Client: One histidine stands out at this site, on a loop beside strands rich in isoleucine. The target is a tetratricopeptide repeat protein from Escherichia coli: MIAIDVEGNEKFRRHYEANIYNIGISHCGKYASVQTAAAPGKDGNILEVINLWSKTTIFSIKPEYGWADSYFFDLDENGGLRSLKVKCKNIGYFRYTAIGIPIDVEAYKDACLYKGNFNLKVEAARALLREHPSEKNAQKALKAIEMALNEGAKDRTDWAAAAFRIKGEANDLLGNFSDALDAYEKALSFNPKIGVQRRVNALRKKLQRLK

The starting design is a 94-residue minibinder: MRSKSDTVYILAQSEDGAVYELQYPLDGDDDDGDREVDVVVITDDDDDDDDDDDEDEDDDGVRRVRRRMRFSEFLRGFSPAVQRAILRIIEEER

Co-folded model of the target and the binder:
């Protein structure tokens, strides 16, 4: 990426060992954002914010909000960066601080449960159960997983296995042990190495004792 | 798979304040030096451009419009100094 002024002077140059996914620029032209595509090495799957006037990188991070559709630079009265807001198409708007700290991660994960594609729904449901296990969150995860399965996750072997494992874990947390067993068995049918066989064996014994 | 960038990204500002993002491919040859390129035009849309098709009007004063055009047509929008700078950059990156 190279930036030039109205007089034809080069103001900034940066080479990335990855394809550029998207670029943003602030209204005043002082700040740019660059998000790279997935690639091996340290330039792949990064988000950088650059001060074009001082030719300095303000921060270089792993993106926390997926693939940005647009960038919005919130500036103070002196033209200093206060925050970066990214638009995620069909999902919402989410912020980083001036130094690249994500401050809307929980809102992003929650929006992914309802508005994300099936990939994002499965990953958001997994994160919800792992980080915040509860009956309330198990119900939220289960709803997102049912949507993901209906939106195409069931048609992909790896995503189907992941989705049915999360469905099993959600039902297990809710005490719905018959439904948990059914979901885990479906996960095993897609991937025998999905890592739920011990729990399946325990649930089979538990359900037999209740007869 | 490892991916190498074979496209030069040039940000150039016109005197009217519009910012242009030129995406010039370095792979293969140009047809006599006048290939088609992708251009993103970045403008302020808080003036008089009431575009009802645009969904990002609620929190920004910046509009991005993607266009595909001949490189010669793109260059004509700039001063001779900027044209020379763009041409020099493309030759250096080859």
């Amino acid at each position: 990426m190279i930036a030039i002024d109205v007089e034809g002077n080069e103001k900034f140059r940066r080479h990335y060992e990855a394809n550029i996914y998207n670029i943003g620029i602030s209204h005043c032209g002082k700040y740019a954002s660059v998000q790279t595509a997935a690639a091996p090495g340290k330039d792949g799957n990064i988000l950088e914010v650059i001060n074009l006037w001082s030719k300095t990188t303000i921060f270089s991070i792993k993106p926390e909000y997926g693939w940005a559709d647009s960038y919005f630079f919130d500036l103070d009265e002196n033209g200093g960066l206060r925050s970066l807001k990214v638009k995620c198409k069909n999902i919402g708007y989410f912020r980083y601080t001036a130094i690249g700290i994500p401050i809307d991660v929980e809102a992003y994960k929650d929006a992914c449960l309802y508005k994300g594609n099936f990939n994002l729904k499965v990953e958001a449901a997994r994160a919800l159960l792992r980080e915040h296990p509860s009956e309330k969150n198990a119900q939220k995860a289960l709803k997102a997983i049912e949507m993901a399965l209906n939106e195409g996750a069931k048609d992909r072997t790896d995503w189907a296995a992941a989705a049915f494992r999360i469905k099993g874990e959600a039902n297990d947390l809710l005490g719905n042990f018959s439904d948990a067993l059914d979901a885990y068995e479906k996960a095993l049918s897609f991937n025998p190495k999905i890592g739920v066989q011990r729990r399946v064996n325990a649930l089979r014994k538990k359900l037999q004792r209740l007869k | 798979m490892r991916s190498k960038s074979d496209t030069v990204y040039i940000l150039a500002q016109s005197e009217d304040g519009a910012v242009y993002e030129l995406q010039y491919p370095l792979d293969g040859d140009d047809d006599d030096g006048d290939r088609e390129v992708d251009v993103v035009v970045i403008t302020d849309d808080d003036d008089d451009d009431d575009d009802d098709d645009d969904e990002d009007e609620d929190d920004d004063g910046v509009r991005r419009v993607r266009r595909r055009m001949r490189f010669s047509e793109f260059l004509r929008g700039f001063s001779p100094a900027v044209q020379r700078a763009i041409l020099r950059i493309i030759e250096e990156e080859r």

How do they meet?

Consultant: The binder's first strand pairs with the target's through backbone hydrogen bonds at target I2 and I4. Its second helix lies alongside, and binder D44 reaches that histidine, target H27. All structures and outcomes here are computed predictions, plausible but not verified by measurement.

Client: Is the D58N candidate a better binder than the baseline, our best design so far?

Consultant: No, they are predicted to be on par. Binder D58, on the fourth strand, only grazes target Y93, and asparagine holds no lasting contact, so the charge seems to matter little. The baseline stays.

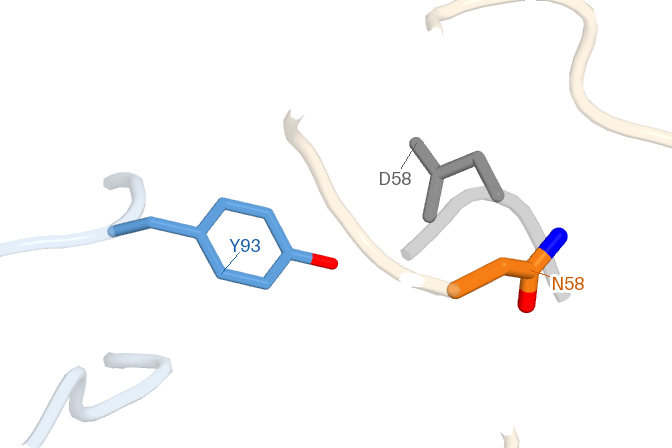
D58N near target Y93, with the old side chain gray, the new one orange and target residues blue. These views use one predicted model apiece and draw its polar contacts as dashes; some don't hold up in repeat predictions, and the text doesn't count them.

Client: What's the verdict on E21R, D44T and V82I together?

Consultant: Indifferent: no real change in predicted binding, so none is kept. Binder R21 adds hydrogen bonds to target N22 and the I23 backbone, while binder R64 loses its bond to that backbone. T44 still rests against target H27 but without the hydrogen bond, and I82 meets target V6 as valine does. Gains and losses may cancel.

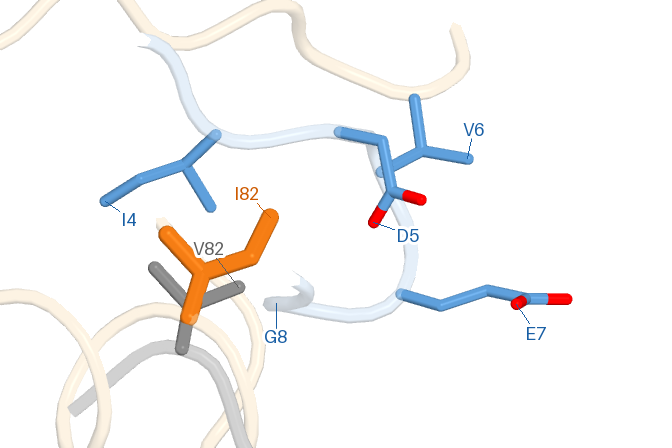
V82I beside target residues I4 to G8.

Client: Would S3D, E57V and I89A be an improvement?

Consultant: Yes, a predicted improvement, and the new baseline. Neither binder D3 nor V57 holds a steady contact. On the second helix, A89 keeps isoleucine's contact with target I2, and binder E93 now joins it. A smaller side chain may let the helix settle closer, but no single replacement can take the credit.

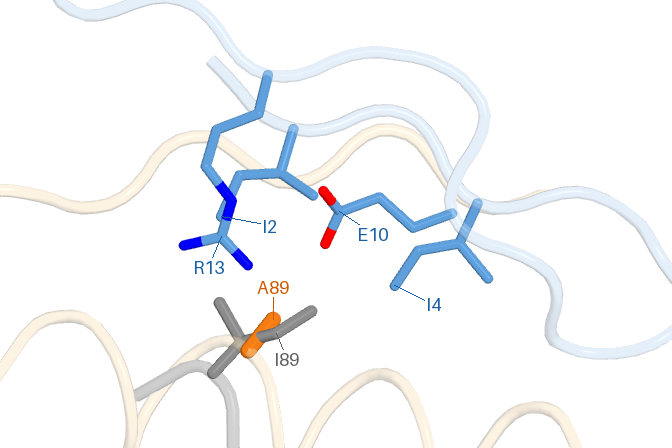
I89A with target I2, I4, E10 and R13.

Client: Does D50E make a better binder?

Consultant: No, the two are on par in the model, and the baseline stands. This binder loop position has no stable contact with either acid.

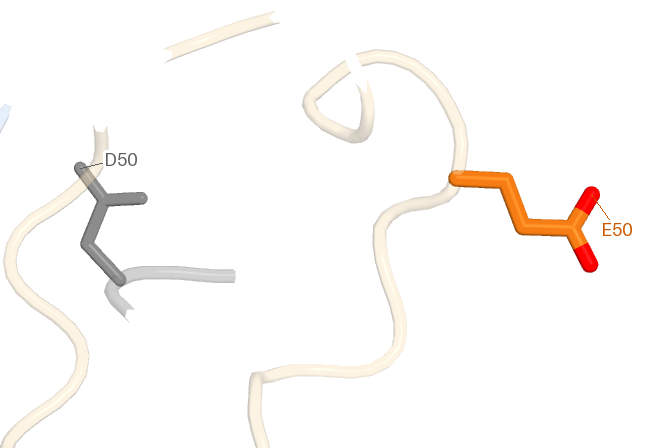
D50E, with the old binder laid onto the new pose and no target residue close enough to draw.

Client: What's the verdict on K4R, I42V and V62I?

Consultant: Favorable: stronger predicted binding, so all three carry forward. Binder V42 leans on target H27, where isoleucine only brushes target I25. Position 62, previously without a steady partner, now meets target H27 and F72, and R4 grazes target N19. The pose shifts, bringing binder L11 against target I25 and letting binder E21 hydrogen-bond to that residue's backbone. Covering the two rings plausibly helps, though the replacements are not separated.

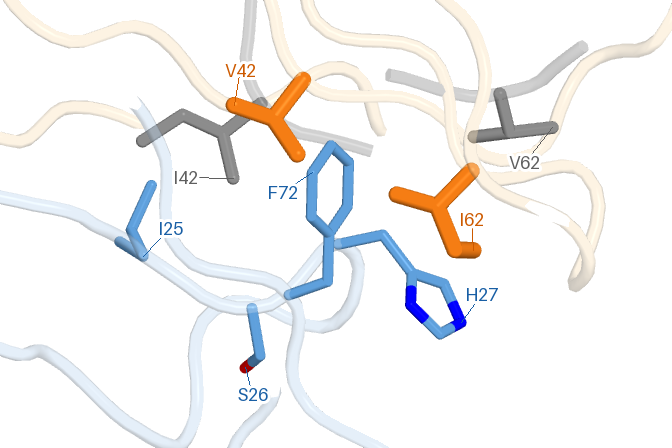
I42V and V62I with target I25, S26, H27 and F72, the old binder laid onto the new pose.

Client: Do R64F, I86V and E92Q improve on that baseline?

Consultant: No, a large predicted step backward, and they are dropped. Binder F64 keeps arginine's contact with target S70 but loses F72. The shorter V86 hardly reaches target I4, and Q92 reduces a salt bridge with target R13 to a hydrogen bond. Binder E21 also loses its bond to target I25. Any of these could contribute.

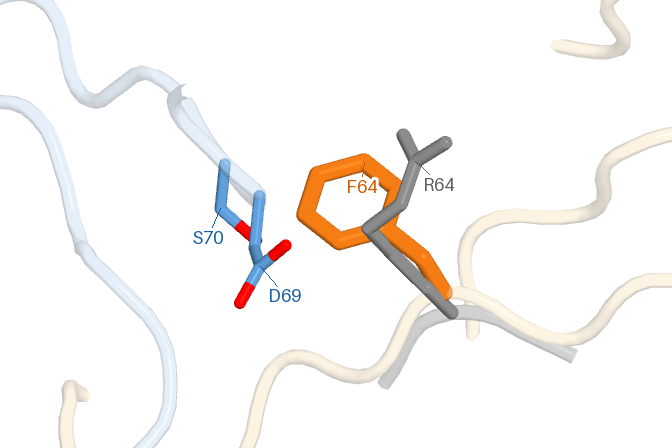
R64F with target D69 and S70, the old binder laid onto the new pose.

Client: Is the candidate with G17S, D56M and D59Q a better binder?

Consultant: No, it is predicted to be poorer, so the baseline remains. Binder D56 and D59 form salt bridges with target K87 and K85, and the neutral replacements give up both. M56's contacts with target S70 and K87 apparently don't compensate. Position 17 only skims target H27 either way.

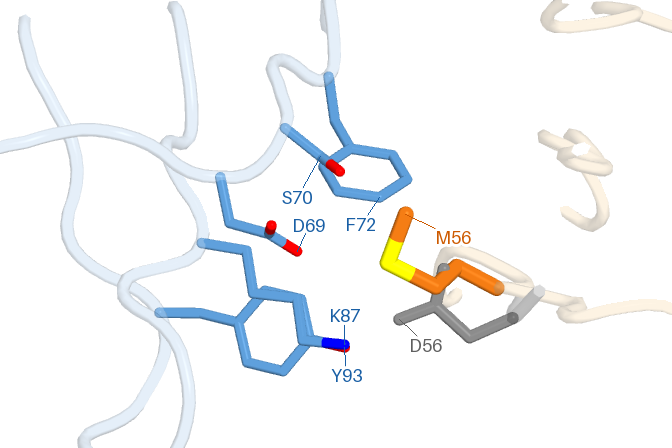
D56M with target D69, S70, F72, K87 and Y93.

Client: And the verdict on L11Q?

Consultant: Unfavorable: much weaker predicted binding, and it is discarded. Binder L11 pairs its backbone with target I2 and I4 while its side chain nestles against target M1, A3 and I25. With glutamine, the model finds no convincing bound arrangement, probably because a polar amide suits this greasy patch badly.

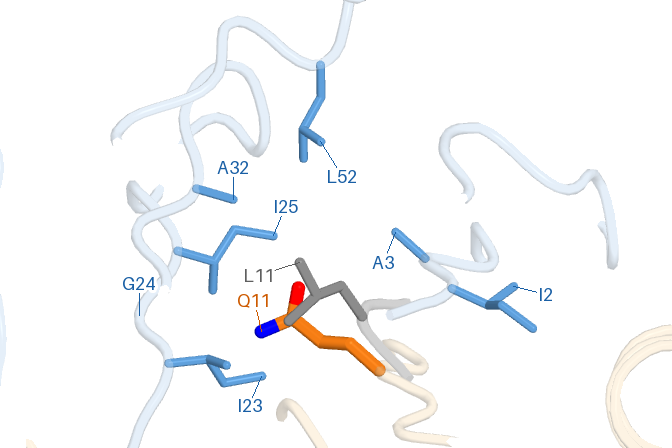
L11Q with target residues including I2, A3, I23 and I25.

Client: Are S5E, Y9F and F71L an improvement?

Consultant: No, a step backward in the prediction, so they are left behind. Binder F9 keeps tyrosine's contacts with target M1, I20 and I23, but has no hydroxyl to bond to the I20 backbone. E5 gains a hydrogen bond to target A18, and position 71 has no steady contact either way. Binder E21 slips off target G24 and I25. The cause can't be assigned to one replacement.

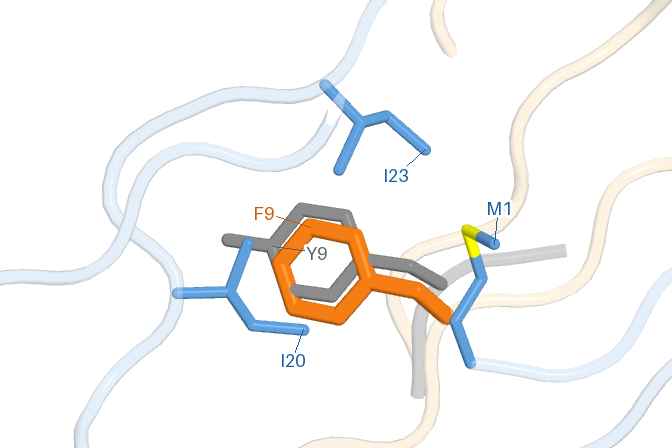
Y9F with target M1, I20 and I23.

Client: Does V8G give a better binder?

Consultant: No, a far poorer one by prediction, with no reliable docked structure, and it is rejected. Binder V8 scarcely touches target I2, so contacts don't explain this. Valine favors strands, and flexible glycine may destabilize the one that pairs with the target.

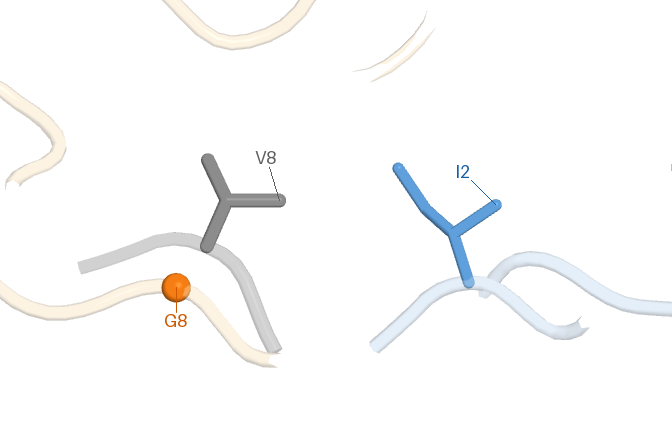
V8G near target I2, the variant laid onto the earlier design's pose.

Client: What's the verdict on S5D, V19S and A85N?

Consultant: Indifferent: predicted binding hardly moves, and the baseline holds. Binder S19 keeps valine's contact with target I25 and adds hydrogen bonds to the backbone of target S26 and H27. N85 bonds to the target G8 backbone, while D5, like serine, only grazes target N19. The new bonds may merely repay the cost of taking polar groups out of water.

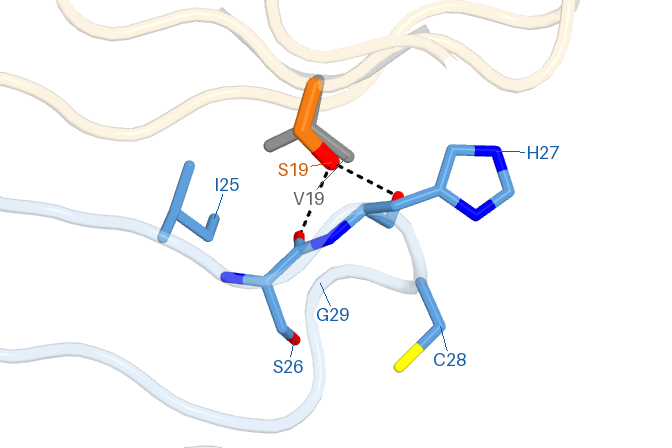
V19S with target residues I25 to G29.

Client: Would D3Y be an improvement?

Consultant: No, it is a predicted step backward and isn't kept. Neither side chain at this binder loop position holds a target contact. The pose shifts and binder E21 loses target G24 and I25, but why tyrosine causes that is unclear.

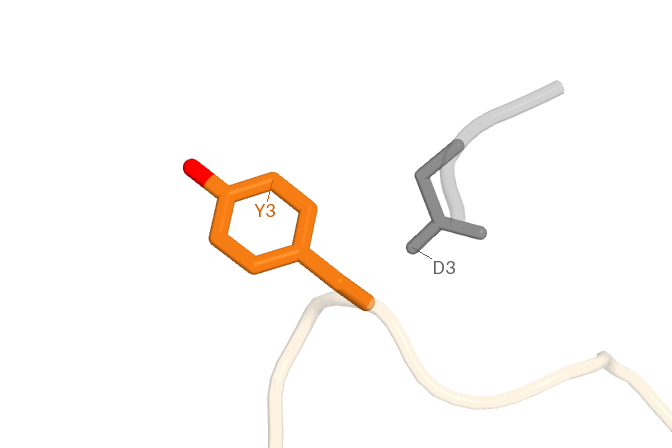
D3Y, with the old binder laid onto the new pose and no target residue near enough to draw.

Client: Do D3N, Y9F and D38E make a better binder?

Consultant: No, they are computed to be on par, leaving the baseline unchanged. Binder N3 just brushes target N19, and position 38 has no steady partner. F9 again keeps the ring contacts and loses the bond to target I20. That suggests the hydroxyl is dispensable, and that Y9F alone may not explain the earlier setback.

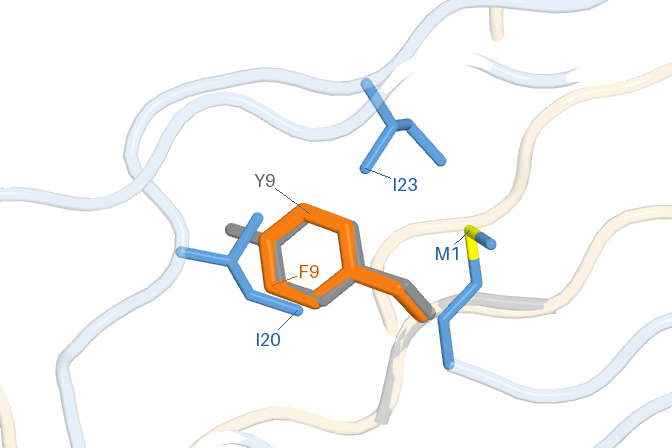
Y9F alongside target M1, I20 and I23.

Client: What's the verdict on E92Y?

Consultant: Unfavorable: far weaker predicted binding, so glutamate stays. Binder E92 forms a salt bridge with target R13, despite lying near the like charge of target E10. Tyrosine only rests against R13, and binder E21 again loses target G24 and I25. Together with the E92Q candidate, this suggests the charge pair outweighs the repulsion.

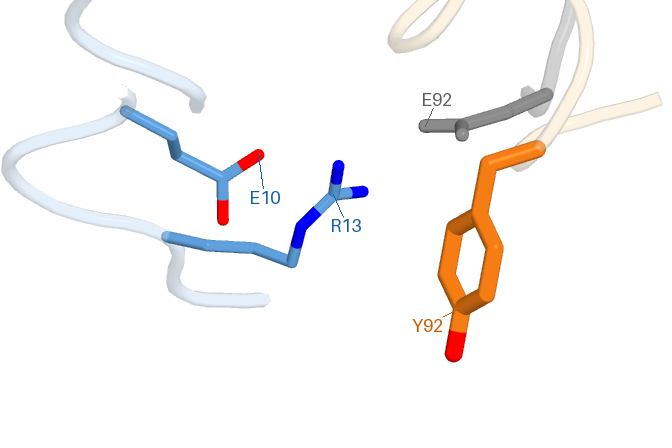
E92Y with target E10 and R13.

Client: Is V19Q an improvement?

Consultant: Yes, a large predicted improvement, and it is kept. On the binder's second strand, valine touches only target I25, whereas glutamine also lies against target H27 and G29. Its length probably lets it fill space along the histidine loop. Polarity alone seems insufficient, since the candidate with serine here gains nothing overall.

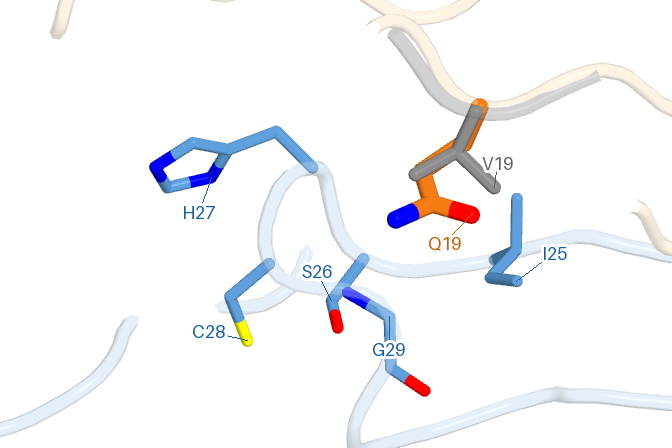
V19Q with target I25, S26, H27, C28 and G29.

Client: Which design is best overall?

Consultant: That last candidate, predicted to bind far better than the start, with a confidently modelled interface. It carries S3D, K4R, V19Q, I42V, E57V, V62I and I89A: MRDRSDTVYILAQSEDGAQYELQYPLDGDDDDGDREVDVVVVTDDDDDDDDDDDEDVDDDGIRRVRRRMRFSEFLRGFSPAVQRAILRAIEEER

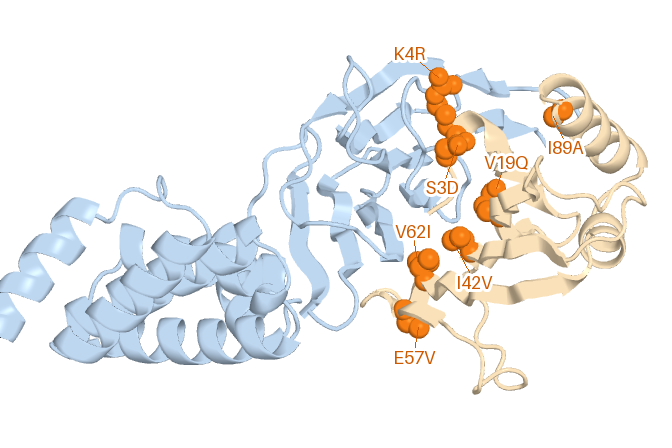
The final complex, with the target pale blue, the binder pale orange and side chains that differ from the start as orange spheres.

Client: So what does this target want from a binder?

Consultant: The predictions favor an intact strand paired with target I2 and I4, with valine at binder position 8, an aromatic ring at 9 and hydrophobic leucine at 11. Around target I25, H27 and F72, they favor glutamine's reach at binder 19 and, less certainly, valine at 42 and isoleucine at 62. They also favor acids at binder 92, 56 and 59, facing target R13, K87 and K85, though only 92 is changed alone.

They argue against glycine or a polar side chain in place of those strand anchors, neutralizing those acids, and tyrosine at binder 3. Several poorer candidates also lose binder E21's bond to target I25, so it looks worth preserving. Extra hydrogen bonds by themselves promise little.